# Substitutions in a minibinder against a Halopolyspora algeriensis homeodomain-like protein

The surface covered on the target, a homeodomain-like domain-containing protein from Halopolyspora algeriensis, comprised one face of a long helix and part of the helical region after it. A 65-residue minibinder lay against it with two helices. All structures and binding effects were computed rather than measured.

Target sequence: MIHLLTEQPEDSFDIDWHYVQAGNDYTRAVEDLHRWEEQTAQAVANRDRARREIIATLRSAGLSQRAIAEVIGTSHQRVAQLMAETS

Starting binder sequence: SKRERAEIYISQIEDSIKLLRKAIRILDEMGSEENDRGVRKLEDLLKMLEDQKENLRRMLEEADQ

Structure prediction before any mutation:
């Protein structure tokens, strides 16, 4: 089995340093991406959950679908659709 | 860009916070104790969204630093 060697062995510390720096930078970037992806996914999920809980709570309080649609700024048909999906 | 997407998400969270506060105000004006459990659910969600907004803002500040 043949392995590729570095062309300049005296620069092995520089190669090792660059490899360590590249590895640290890569790991930090992956961790940042995962943090970002988790936070944005939670934000989307919480936004969608908030809309559904508003509808459910206002309906339980006796508001009509039309009144609920006015509160959240959407169509009566959309509110009816969301209620049917949650029942 | 990452900044532009974060600002869009923050704006969407702020819109949801406004809707939650409006819903809570309507329920409070109705004055029925039967709505208390529903109001508490909305208040919990409001807190979660406020925390999420602050977290995203902090992540943006870290990215700028």
């Amino acid at each position: 089995m043949i392995h590729l060697l570095t062309e300049q062995p005296e620069d092995s510390f520089d190669i090792d340093w660059h490899y360590v720096q590249a590895g640290n930078d890569y790991t930090r970037a992956v961790e940042d991406l995962h943090r970002w992806e988790e936070q944005t996914a939670q934000a989307v999920a919480n936004r969608d959950r908030a809309r559904r809980e508003i509808i459910a709570t206002l309906r339980s309080a006796g508001l009509s679908q039309r009144a609920i649609a006015e509160v959240i700024g959407t169509s009566h048909q959309r509110v009816a659709q969301l209620m049917a999906e949650t029942s | 860009s990452k900044r532009e997407r974060a600002e869009i998400y923050i704006s969407q969270i702020e819109d949801s916070i406004k809707l939650l506060r409006k819903a809570i105000r309507i329920l409070d004006e109705m004055g029925s104790e039967e709505n208390d459990r529903g109001v508490r659910k909305l208040e919990d969600l409001l807190k979660m969204l406020e925390d999420q907004k602050e977290n995203l803002r902090r992540m943006l500040e870290e990215a700028d630093q």

Each trial was made on, and compared with, the current lead, initially the starting design. Substituted residues belong to the binder and their contact partners to the target.

## Contacts along the binder helices

Trial 1 tested A6L+E34K+L45F. Ala6 in helix 1 touched Trp36, loop residue Glu34 had no steady partner, and Leu45 in helix 2 met Arg49 and Glu53. The substitutions left predicted binding essentially unchanged and were not retained. Phe45 additionally reached Asn46 and Ala50, Leu6 kept Trp36, and Lys34 grazed Ser60 and Ala61, so broader coverage brought no evident gain.

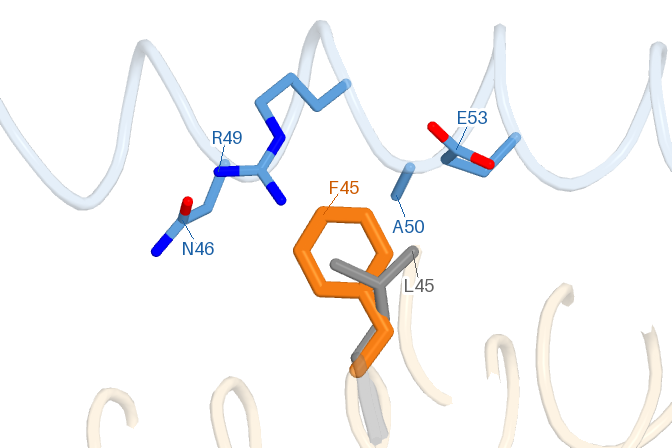
L45F is shown with target Asn46, Arg49, Ala50 and Glu53, with the old side chain gray, the new one orange and target residues blue. The close-ups each come from a single predicted structure, whose polar contacts are dashed; a bond that most other predictions lack is treated as absent in the text.

Trial 2 tested L42F+L45F+Q52D, all in helix 2. Leu42 lay against Glu53, Ile54 and Thr57, Leu45 against Arg49 and Glu53, and Gln52 against Gln42 and Ala43 while hydrogen-bonding to the Gln39 backbone. The set likely disfavored complex formation. Asp52 bonded to Gln42 and Asn46, and both phenylalanines kept the leucines' partners. Two neighboring rings may have fitted poorly.

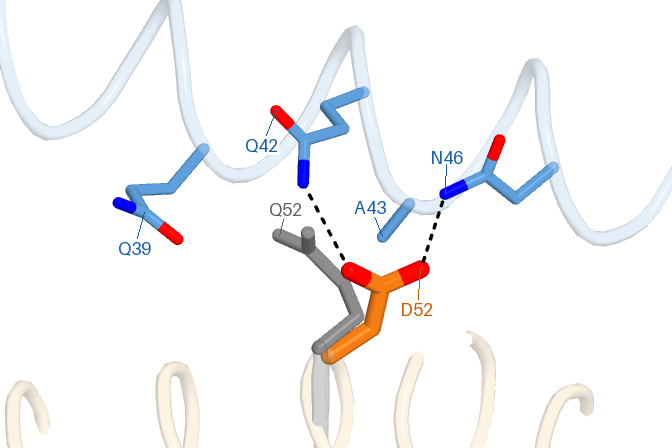
Q52D is shown with target Gln39, Gln42, Ala43 and Asn46.

Trial 3 tested A6V+Y9F+E62Q. Ala6 touched Trp36, Tyr9 covered Thr40 and Val44, and Glu62 formed a salt bridge with Arg35. Under these substitutions, modelled binding was about the same, and the lead stood. Val6 kept Trp36, Phe9 met Trp36 and Thr40, and Gln62 lost steady contact, suggesting that the salt bridge was dispensable.

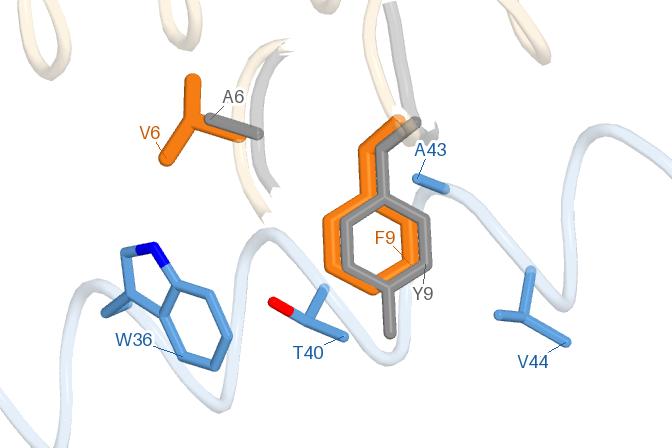
Y9F and A6V are shown with target Trp36, Thr40, Ala43 and Val44.

## The faces opposite target Gln42 and Val71

Trial 4 tested K2L+K22W+Q52L. Lys2 rested on Trp36, Lys22 on Val71, and Gln52 bonded to the Gln39 backbone. The predicted outcome for engagement of the target was a large loss. The binder could not be placed reliably, leaving the new contacts unknown and any of these hydrophobic replacements suspect.

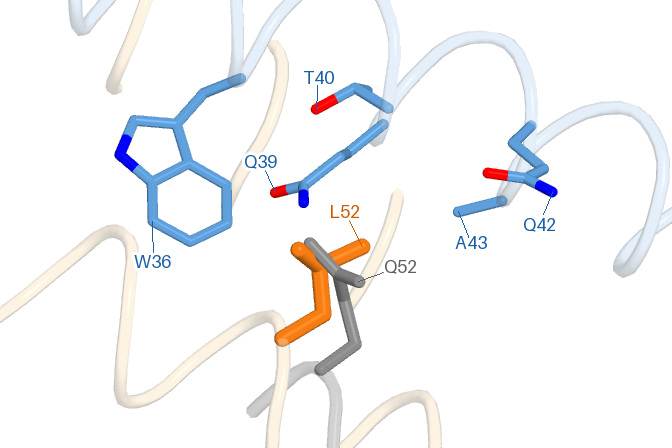
Q52L is shown with target Trp36, Gln39, Thr40, Gln42 and Ala43.

Trial 5 tested G38D+L42M+Q52L. Gly38 grazed Thr57, Leu42 met Glu53, Ile54 and Thr57, and Gln52 lay by Gln39, Gln42 and Ala43. With these applied, binding was expected to fall sharply. Again no dependable arrangement emerged, pointing to the shared Leu52, whose side chain cannot hydrogen-bond.

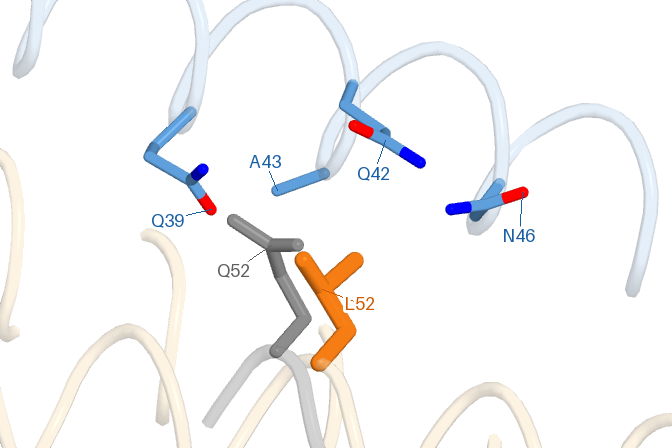
Q52L is shown with target Gln39, Gln42, Ala43 and Asn46.

Trial 6 tested K22R+M30R+L49F. Lys22 touched Val71, Met30 touched Ala61 and Leu63, and Leu49 touched Asn46. The substitutions left predicted binding roughly level and were dropped. Arg22 and Arg30 bonded to the backbones of Val71 and Ala61, respectively, and Phe49 extended to Arg47 and Ala50. Such exposed hydrogen bonds may merely have replaced bonds to water.

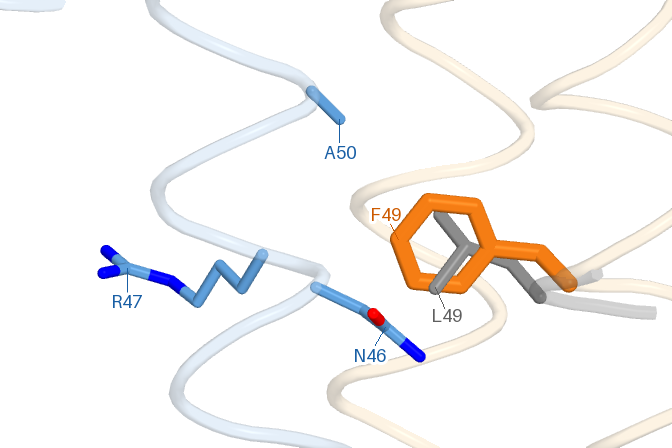
L49F is shown with target Asn46, Arg47 and Ala50.

Trial 7 tested L19G+G38P+L45F. Leu19 contacted Ile72, Gly38 skimmed Thr57, and Leu45 met Arg49 and Glu53. The set likely disfavored complex formation. Gly19 lost Ile72, Pro38 remained marginal, Phe45 added Ala50, and binder Leu42 lost Ile54. Glycine and proline both tend to destabilize helices, which may have disturbed the packing.

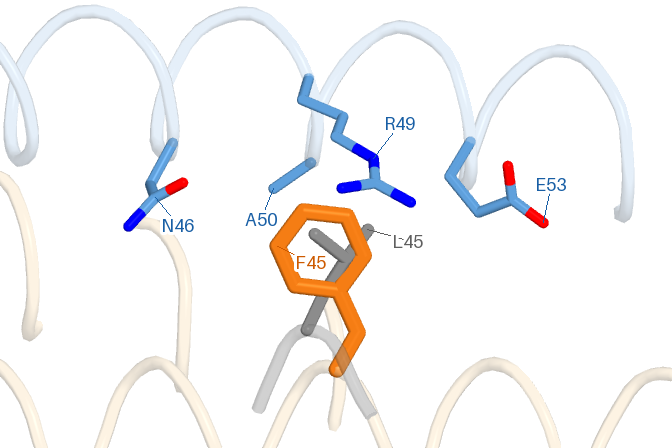
L45F is shown with target Asn46, Arg49, Ala50 and Glu53.

Trial 8 tested L19V+L42Q+Q52L. Leu19 touched Ile72, Leu42 lay across Glu53, Ile54 and Thr57, and Gln52 bonded to Gln39. Under these substitutions, computed binding was much worse, and the binder's placement was uncertain. Leu52 had now accompanied large losses in three different combinations, implicating it without isolating it.

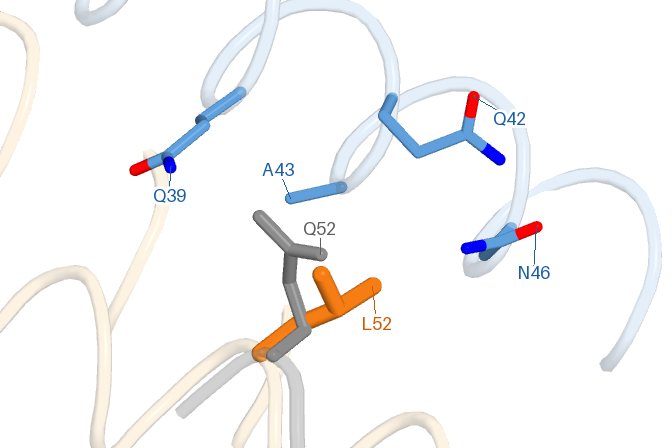
Q52L is shown with target Gln39, Gln42, Ala43 and Asn46.

## The binder's amino terminus, loop and central face

Trial 9 tested K2R+R3Q+I13T in helix 1. Lys2 lay on Trp36, Arg3 had no steady partner, and Ile13 brushed Ala43. The predicted outcome for engagement was an improvement, and this design became the current lead. Arg2 kept Trp36 and added a salt bridge to Asp32, while Gln3 and Thr13 gained no partners. Arginine's flat, charged tip suits both aromatic and acidic neighbors, although its contribution was not isolated.

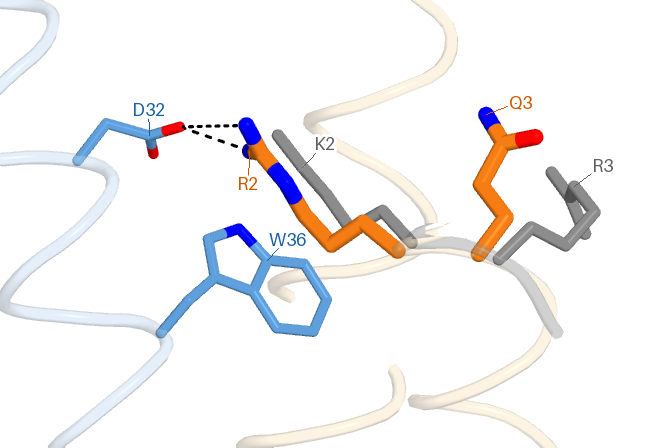
K2R and R3Q are shown with target Asp32 and Trp36.

Trial 10 tested N35Y+L42F+L45F. Loop residue Asn35 touched Ala61, while Leu42 and Leu45 flanked Glu53. With these applied, binding was expected to go down. Tyr35 bonded to the Ala61 backbone, but binder Gln12 lost its bond to Arg47, and binder Leu20 and Ala23 lost Ala50 and Leu58, respectively. The paired rings, also present in trial 2, may have displaced helix 1.

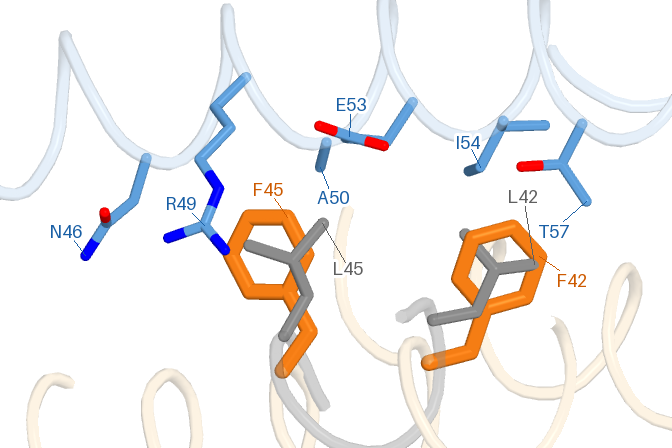
L42F and L45F are shown with target Asn46, Arg49, Ala50, Glu53, Ile54 and Thr57.

Trial 11 tested L42Y+L49H+L56H. Leu42 met Glu53, Ile54 and Thr57, Leu49 met Asn46, and Leu56 lightly touched Gln39 and Ala43. The substitutions greatly weakened predicted binding. Tyr42 bonded to Thr57, His56 bonded to Gln39, and His49 kept Asn46, but binder Leu20 left Ala50 and Ile54, and binder Gln12 lost its Arg47 bond. The new polar contacts apparently did not repay the disrupted packing.

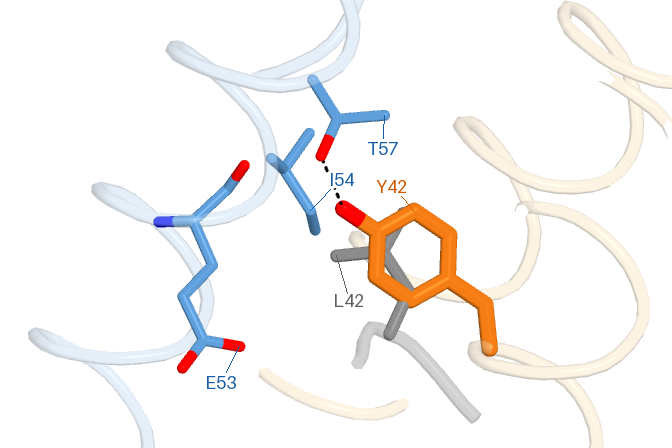
L42Y is shown with target Glu53, Ile54 and Thr57.

Trial 12 tested L19S+N35Y+Q52D. Leu19 touched Ile72, Asn35 touched Ala61, and Gln52 in this lead bonded to Gln39 and Asn46. The set likely favored complex formation and was carried forward as the current lead. Ser19 kept Ile72 and bonded to the Val71 backbone, Tyr35 covered Ser60 and Ala61, and Asp52 bonded to Gln42 and Asn46, whose amides suit a carboxylate. Tyr35 and Asp52 had each appeared in losses alongside the paired phenylalanines, further suggesting that the rings were responsible.

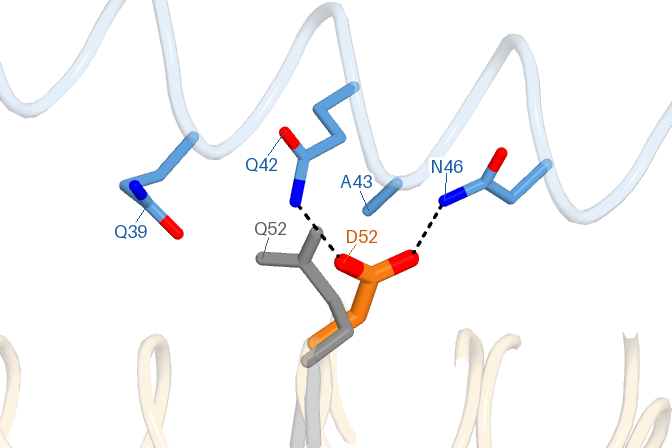
Q52D is shown with target Gln39, Gln42, Ala43 and Asn46.

## Helix 2 and the patch around target Trp36

Trial 13 tested L42F+M59A+E62L. Leu42 contacted Glu53 and Ile54, Met59 contacted Trp36 and Gln39, and Glu62 paired with Arg35. Under these substitutions, modelled binding was little affected, and the lead stood. Phe42 added Thr57, Ala59 kept only Trp36, and Leu62 had no steady partner. A ring at position 42 seemed tolerable beside binder Leu45.

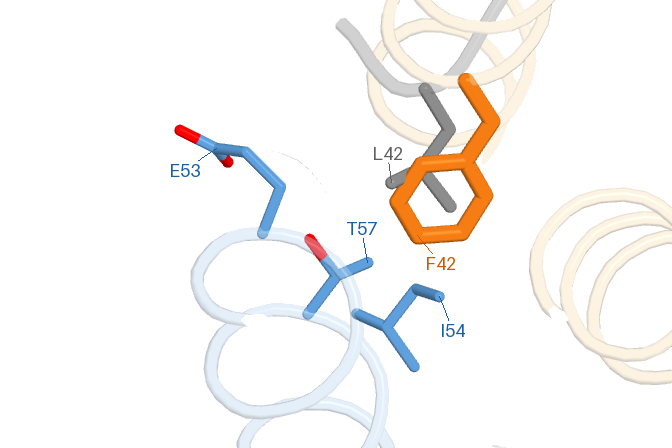
L42F is shown with target Glu53, Ile54 and Thr57.

Trial 14 tested R5Y+L45V+M59I. Arg5 lay on Trp36, Leu45 on Arg49, Ala50 and Glu53, and Met59 on Trp36 and Gln39. The predicted outcome for engagement was no appreciable change, so the set was dropped. Tyr5 and Ile59 preserved the contacts and the shorter Val45 lost Glu53, suggesting some latitude at these positions.

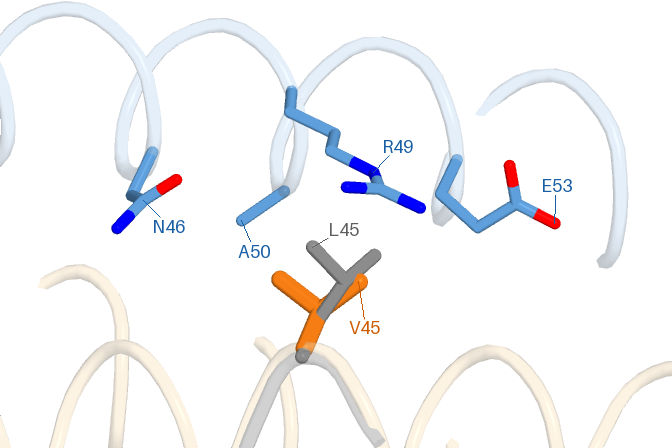
L45V is shown with target Asn46, Arg49, Ala50 and Glu53.

Trial 15 tested S19N+L45M+D52I. Ser19 bonded to the Val71 backbone, Leu45 met Arg49, Ala50 and Glu53, and Asp52 bonded to Gln42 and Asn46. With these applied, binding was expected to drop steeply. No reliable complex was obtained. Like leucine, Ile52 probably left the target's amides without a polar partner.

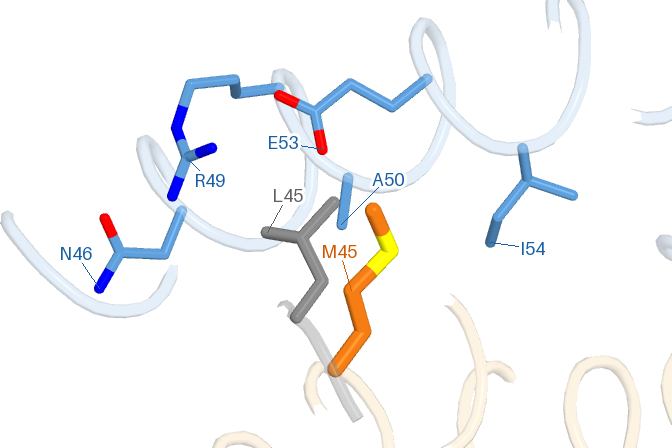
L45M is shown with target Asn46, Arg49, Ala50, Glu53 and Ile54.

Trial 16 tested R2L+Q12M+M30E. Arg2 now touched only Trp36, Gln12 bonded to Arg47, and Met30 lay on Ala61. The substitutions weakened predicted binding. Leu2 kept Trp36, Met12 touched Arg47 without bonding, and Glu30 had no steady partner. Losing either the hydrogen bond or the nonpolar contact with Ala61 could have been responsible.

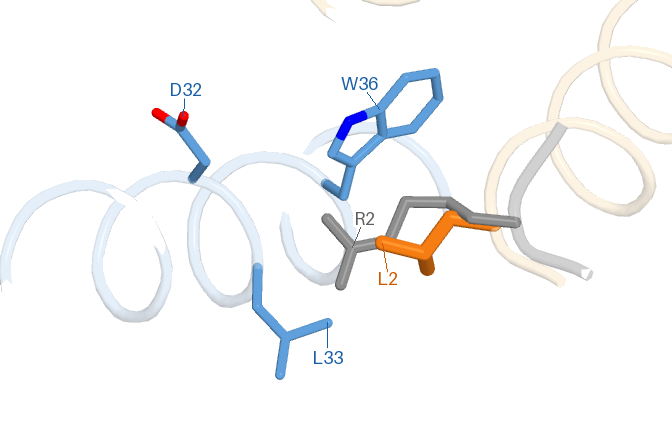
R2L is shown with target Asp32, Leu33 and Trp36.

## Requirements of the target surface

The best design came from trial 12 and carried K2R+R3Q+I13T+L19S+N35Y+Q52D. Its interface was modelled with confidence, and its predicted binding was far better than that of the starting design.

Final binder sequence: SRQERAEIYISQTEDSIKSLRKAIRILDEMGSEEYDRGVRKLEDLLKMLEDDKENLRRMLEEADQ

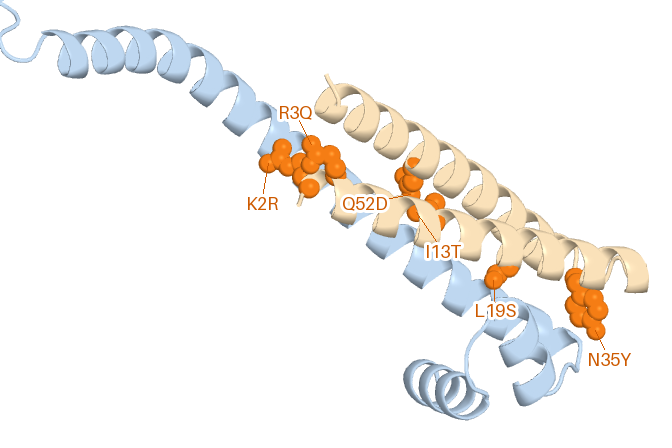
The final complex is shown with the target pale blue, the binder pale orange and the side chains that differ from the start as orange spheres.

The predictions favored a polar residue at binder position 52, aspartate or glutamine, facing target Gln39, Gln42 and Asn46. They also favored keeping nonpolar binder residues at positions 20, 23, 27, 42 and 45 over the stretch from target Ala50 to Leu58, although the first three were never varied. Around this core, the best design placed Arg2 and Tyr9 against target Trp36, Gln12 against Arg47, Ser19 against the Val71 backbone, and Met30 and Tyr35 against Ala61. The salt bridge from binder Glu62 appeared optional.

The predictions disfavored leucine or isoleucine at binder position 52, phenylalanines at both 42 and 45, combined polar replacements of leucines 42, 49 and 56, and glycine with proline in the helices. Because substitutions were always made in groups, these preferences for individual positions remained inferences.